User: The target is a DUF2288 domain-containing protein from Cellvibrionales: MDRDELNIQTAKISWKELEIFFAKGSAIYVSSKLDLIDVGLEIFLDNKIKIKQWISDDMVSKVSDYQAEAWTNSDATLWSLVIKPWVLVQPLKVTSFHGENKN
The starting antibody Fv is: VH: QVQLLQSGAELVRPGSSVKISCKASGYTFTSYDMHWVKQRPGQGLEWIGQIDPDDGETHYNGNFRDKATLTADKSSSTAYMHLSSLTSEDSAVYFCARSKVLLEQLDYWGQGTLVTVSA VL: DIQMTQSPASLSVSVGETVTITCRASENIGFDLIWYQQKQGKSPQLLVYAADNLADGVPSRFSGSGSGTQYSLKINSLQSEDFGSYYCQHSLRKLLTFGAGTKLEIK

Predicted starting complex, target first:
């Protein structure tokens, strides 16, 4: 399991399709400030130190009722990555439309 | 391969204390939490507590808070459990086991240490 | 604290039979339910995690199921090596709770 394999498995999924994992308790929020693939790799490797740090910084957590409600109300689409038994979900980043990133 | 090797059997008198060791190998000791579990003869499993070997933080089953003290030595990759004020109710096999961080499944267990408390 | 009620306490069955062991939590624990197998005189071994995921090396005749407050471990076509005790476990906020166990005896 490496970054390239995890990247291929990453997908944009509607929250409606992800809600069953939230109800089950297996949905993990990942902050848009983190690289989802890096988080997935560290969870796969059981890296307690990094995972505890991210949890302490509120960057990784189980999806809260508040987040789930917000995503339901907005019909959100999120990045998703499966690291058995977890489903990691990450909000989409807003990209700049003023050409600073792409011209 | 992951291995948890526990210290040998103990025969002790009531009122004394005992210290059991659990030496870890085959993985990074500080990357997993270490748990201790009691099993009296013919009985089920009873969780005693856990320690994070990286920072020494502990959590105990309330029934064991005045009975067990958990420590860890990073330099020897060894976890310890000290049992005090022993009675016949403390006669049991004691296991160490490690856990993952997000779902606390005990994926590897030591072989067990028999403690016998007899007058 | 979460109570884990495991049933039956013991069970006598023949090789080839199908058995089901249950575990009930006193409150909703989601998928945070783990099963261990302990053969006589041995350490427990991880059998199922996250309610329905088999640990590595566990034969496919074992399966876990359930969610919320009710969970089951099923053994299809029981083999002689399957006798022993089975325990469910949950953890919440770094506190672990085991069920009382089910002793599985071969007739």
Where is the site?

Reply: It spans target helix residues K24, I43, K48, I49, I51, K52 and I55, strand residues K62 and W86, and loop residues G25, S26, D46, K84 and P85. Numbering is sequential along each chain, and antibody residues are marked heavy or light. All structures and outcomes here are computed, not measured. Each candidate is compared with the template, the best design so far.

User: Is binding likely to be reinforced by heavy P to R at position 53 with light D to T at 32?

Reply: No, likely severely undermined, with no reliable pose. Heavy P53 only grazes target K48, and light D32 has no stable contact. Arginine may repel K48, but either mutation could be responsible.

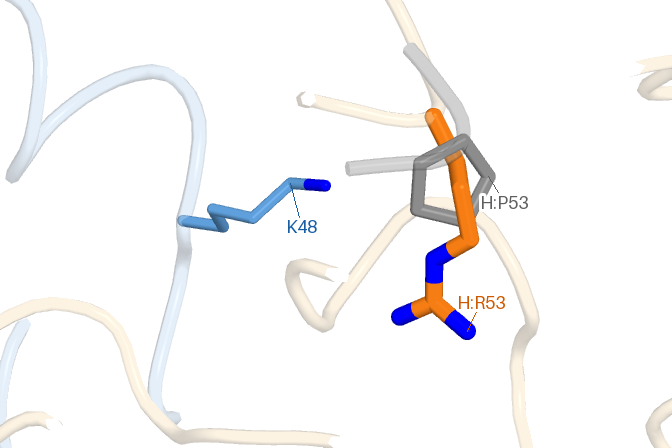
Heavy P to R at 53 near K48, with the old side chain gray, the new orange and target residues blue. The close-ups each come from a single predicted structure, whose polar contacts are dashed; only those that persist from model to model count as bonds in the text.

User: Is heavy D to E at position 54 with heavy V to K at 101 a gain or a loss?

Reply: A large predicted loss, again without a credible pose. Heavy D54 hardly contacts the target, whereas heavy V101 rests against target K48 and I51, a plausibly hostile spot for positive charge.

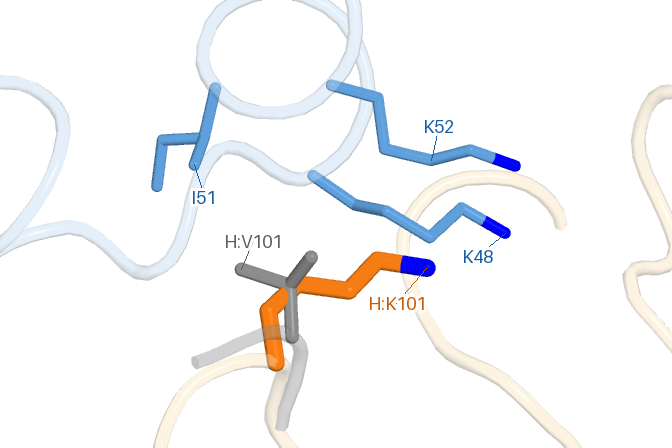
Heavy V to K at 101, overlaid on the earlier pose, with target K48, I51 and K52.

User: Categorise heavy K to R at position 100 with light N to Y at 53.

Reply: Predicted affinity-enhancing; this becomes the template. Heavy R100 keeps the salt bridge to target D46, while light Y53 extends the contact with target K84 to P85. Aromatic rings suit proline, though neither mutation is isolated.

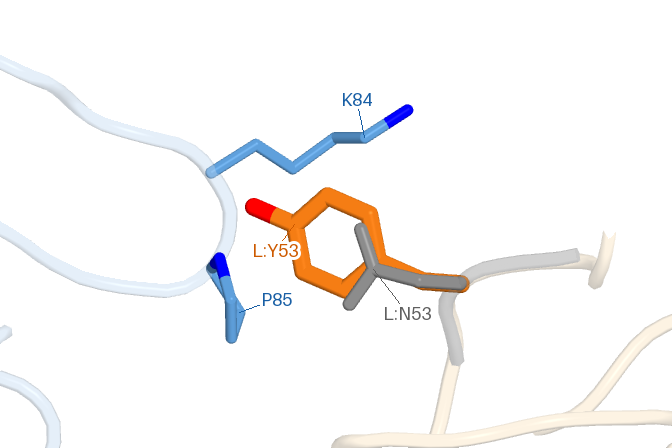
Light N to Y at 53, with target K84 and P85.

User: True or false: heavy D to R at position 52 would cost binding.

Reply: True, predicted binding falls sharply, and no dependable pose remains. The aspartate forms salt bridges with target K48 and K52, so arginine presumably turns attraction into repulsion.

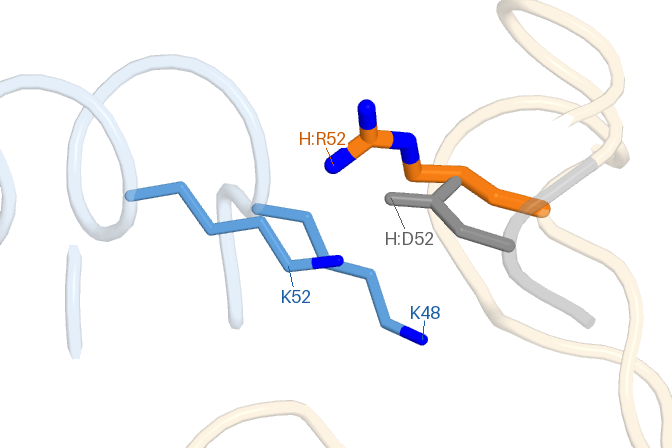
Heavy D to R at 52, with target K48 and K52.

User: Say we engineer in light G to A at position 30. Gain, loss, or no real change?

Reply: A predicted loss. Both residues skim target K24, and alanine also brushes G25. Elsewhere, heavy D55 loses its salt bridge to target K52. The local contacts leave the loss unexplained.

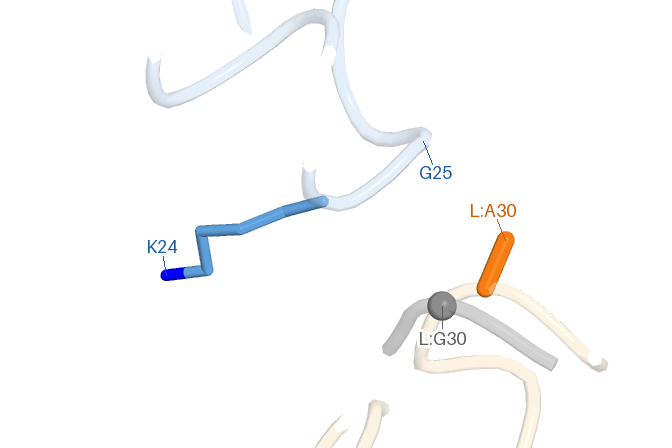
Light G to A at 30, with target K24 and G25.

User: Are heavy Y to H at position 32, D to Y at 55 and L to F at 102 together an upgrade or a downgrade?

Reply: A predicted downgrade. Heavy H32 keeps a hydrogen bond to target D46 but loses packing, and heavy F102 adds target I55 to its contacts. Heavy Y55 gives up the salt bridge to target K52, which may outweigh that addition.

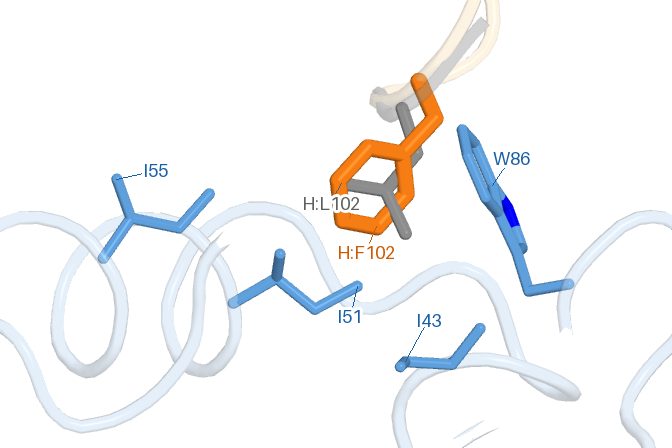
Heavy L to F at 102, with target I43, I51, I55 and W86.

User: Is binding likely to be reinforced by heavy S to W at position 31 with heavy L to I at 102?

Reply: No, likely greatly undermined. Heavy W31 leans on target N47, where serine skirts D46 and K48. Heavy I102 retains leucine's partners, target I43, I51 and W86. Bulk at 31 may be awkward, but the contacts do not settle it.

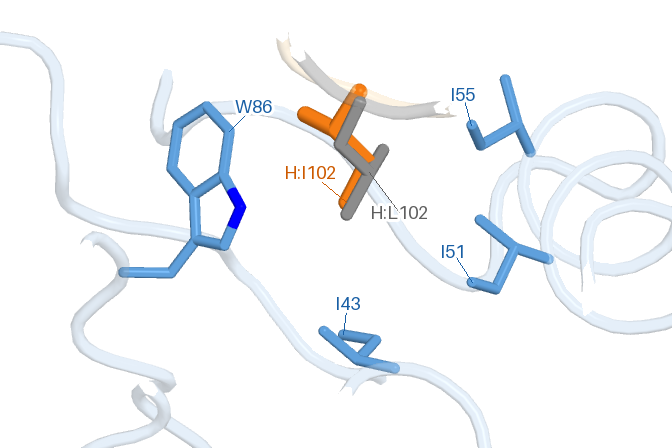
Heavy L to I at 102, with target I43, I51, I55 and W86.

User: Is light F to V at position 31 a gain or a loss?

Reply: Neither; a predicted wash, so the template stays. Valine loses target P85 but keeps the backbone hydrogen bond to K24 and packing against K24, G25, S26 and W86. The ring appears dispensable.

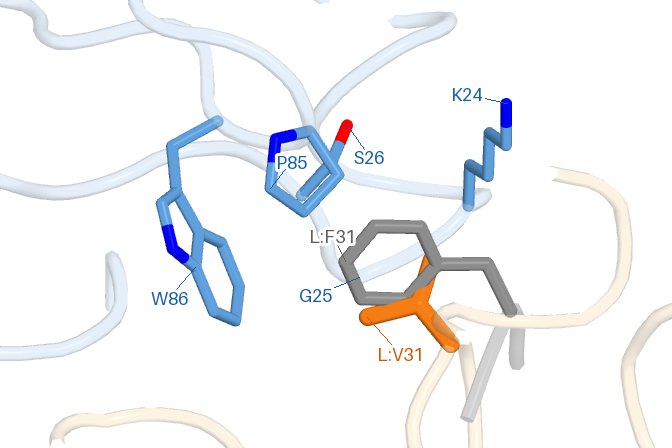
Light F to V at 31, with target K24, G25, S26, P85 and W86.

User: Categorise heavy V to I at position 101 with light G to N at 30.

Reply: Predicted strongly affinity-reducing, with no trustworthy pose. Heavy V101 sits against target K48 and I51, and light G30 near K24. Given the alanine result, replacing glycine is suspect, though isoleucine may contribute.

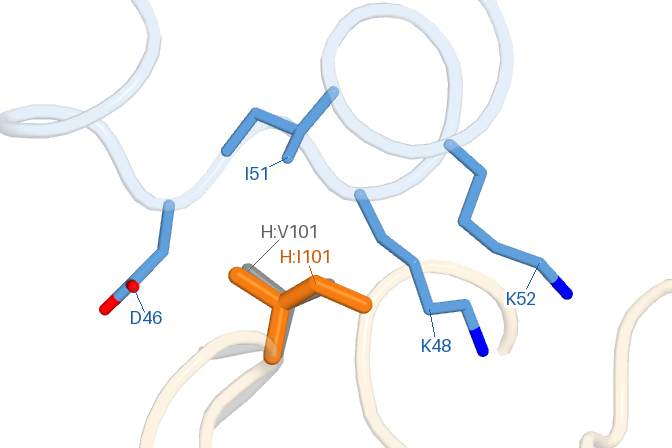
Heavy V to I at 101, with target D46, K48, I51 and K52.

User: True or false: heavy T to N at position 30, heavy D to L at 54 and light F to P at 31 would cost binding.

Reply: True, predicted binding drops steeply and the pose is uncertain. In the template, heavy T30 and light F31 make backbone hydrogen bonds to target K48 and K24, and heavy D54 contacts I49. Proline lacks an amide hydrogen and constrains the loop, one possible cause.

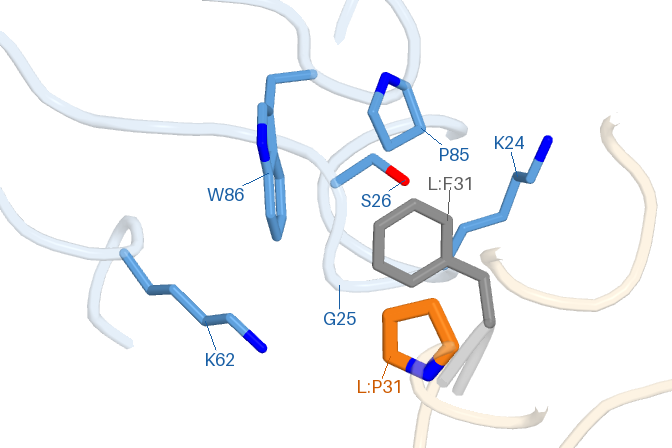
Light F to P at 31, with target K24, G25, S26, K62, P85 and W86.

User: Say we introduce light F to N at position 31. Gain, loss, or no real change?

Reply: A predicted gain, and the new template. Asparagine packs less widely but keeps the backbone bond to target K24, adding hydrogen bonds to K62 and the G25 backbone. Those polar partners probably explain its advantage over phenylalanine and valine.

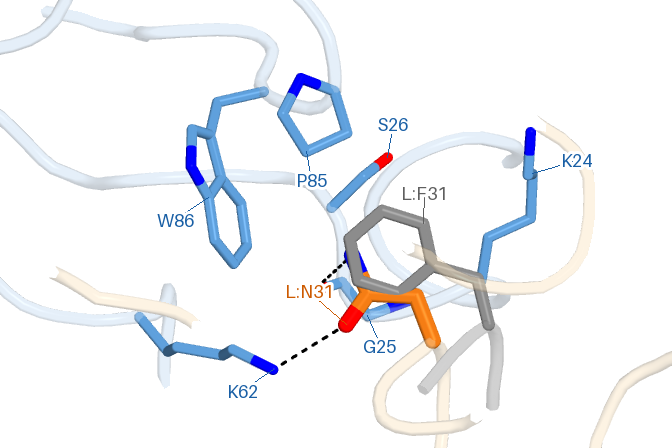
Light F to N at 31, with target K24, G25, S26, K62, P85 and W86.

User: Is light D to N at position 52 with light Y to L at 53 an upgrade or a downgrade?

Reply: A large predicted downgrade. Neutral light N52 loses the salt bridge to target K24, and light L53 keeps P85 but loses K84. Either could matter.

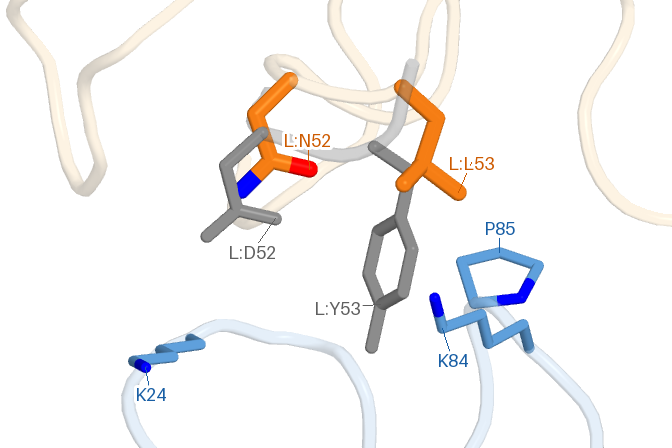
Light D to N at 52 and Y to L at 53, with target K24, K84 and P85.

User: Is binding likely to be reinforced by heavy Y to Q at position 32, P to N at 53 and L to F at 103?

Reply: No, likely badly undermined. Heavy Q32 still hydrogen-bonds to target D46, heavy N53 grazes K48 as proline does, and heavy F103 gains packing against P85 and W86. These contacts do not explain the drop.

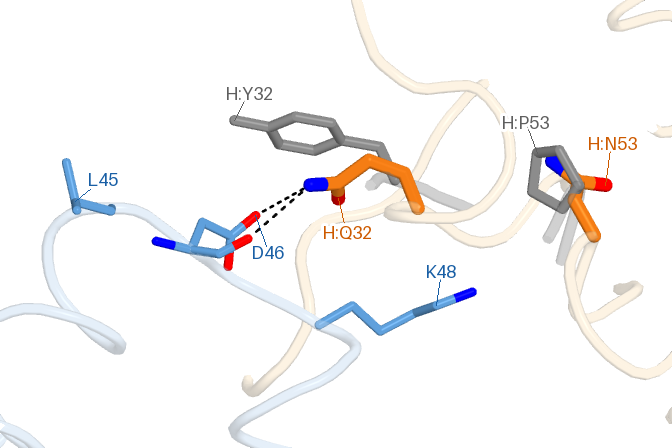
Heavy Y to Q at 32 and P to N at 53, with target L45, D46 and K48.

User: Is light N to V at position 31 with light Y to W at 53 a gain or a loss?

Reply: A predicted loss. Light W53 keeps tyrosine's contacts with target K84 and P85, while light V31 loses the hydrogen bonds to K24, G25 and K62, the likelier cause.

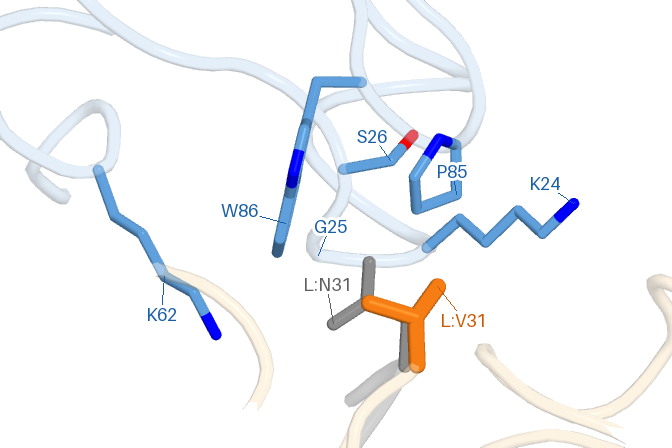
Light N to V at 31, with target K24, G25, S26, K62, P85 and W86.

User: Categorise heavy S to G at position 31, R to K at 100 and V to F at 101 together.

Reply: Predicted affinity-enhancing; all three enter the template. Heavy F101 reaches beyond target K48 and I51 to K52 and I55, and makes a backbone hydrogen bond to D46. Heavy G31 remains peripheral, heavy K100 touches D46 without arginine's salt bridge, and heavy Y32 loses its hold on D46. Broader coverage of the helix may compensate, though no mutation is isolated.

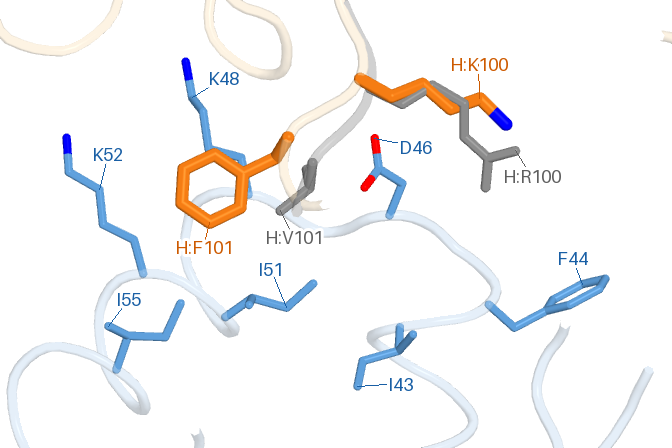
Heavy V to F at 101 and R to K at 100, with target D46, K48, I51, K52 and I55.

User: True or false: heavy Y to H at position 32 with light L to S at 92 would cost binding.

Reply: False; predicted binding improves, and both join the template. Heavy H32 restores a hydrogen bond to target D46, which tyrosine now scarcely reaches. Light position 92 has no stable contact either way. Histidine may help, but it also appears in an earlier losing candidate, so context may matter.

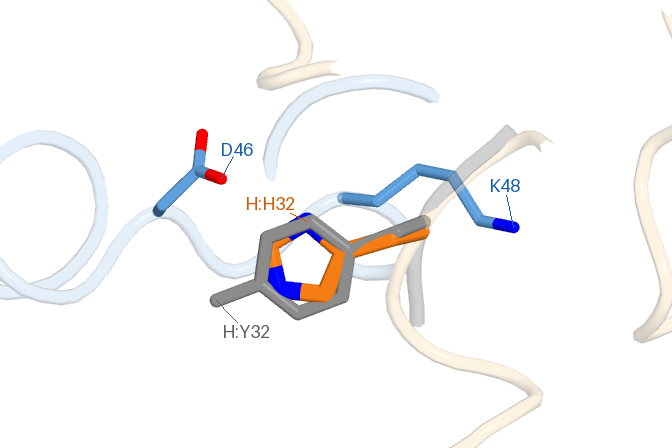
Heavy Y to H at 32, with target D46 and K48.

User: Say we add heavy G to Y at position 31. Gain, loss, or no real change?

Reply: A predicted loss. Glycine barely meets the target, whereas tyrosine hydrogen-bonds to target N47 and packs against N47 and I49. Added contacts cannot explain a loss; as with tryptophan, bulk may be unwelcome.

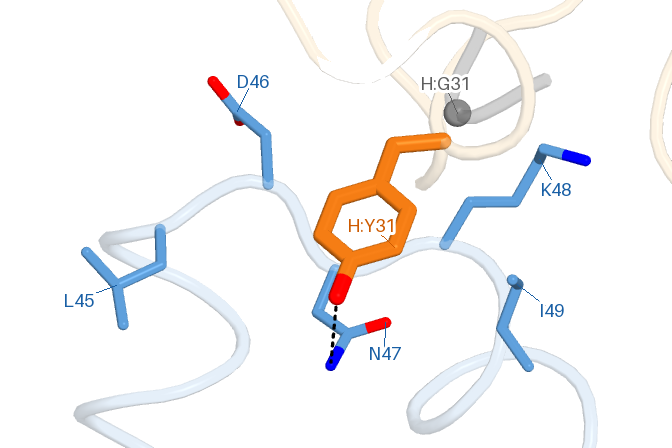
Heavy G to Y at 31, with target L45, D46, N47, K48 and I49.

User: Which design is best overall?

Reply: The current template, predicted to bind far better than the start, with a confidently modelled interface. Its new residues are heavy G31, H32 and F101 and light N31, Y53 and S92.
Its sequence is: VH: QVQLLQSGAELVRPGSSVKISCKASGYTFTGHDMHWVKQRPGQGLEWIGQIDPDDGETHYNGNFRDKATLTADKSSSTAYMHLSSLTSEDSAVYFCARSKFLLEQLDYWGQGTLVTVSA VL: DIQMTQSPASLSVSVGETVTITCRASENIGNDLIWYQQKQGKSPQLLVYAADYLADGVPSRFSGSGSGTQYSLKINSLQSEDFGSYYCQHSSRKLLTFGAGTKLEIK

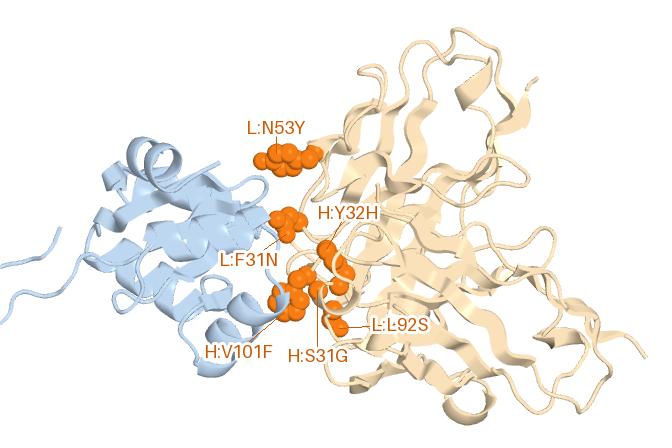
The final complex, with the target pale blue, the binder pale orange and changed side chains as orange spheres.

User: What does this target want from a binder?

Reply: The predictions favor acidic side chains facing its lysines: heavy D33, D52, D55 and E57 around target K48 and K52, and light D52 at K24. They favor hydrophobic cover from heavy F101, L102 and L103 across target I43, I51, I55 and W86, and aromatic light Y49 and Y53 against P85. Hydrogen-bonding side chains suit light 31, facing target G25 and K62, and perhaps heavy 32, facing D46.

The clearest things to avoid are positive charge at heavy 52, bulk at heavy 31 and replacing light G30. Removing the other salt bridges or changing heavy P53 also looks risky, though that evidence comes only from combined mutations.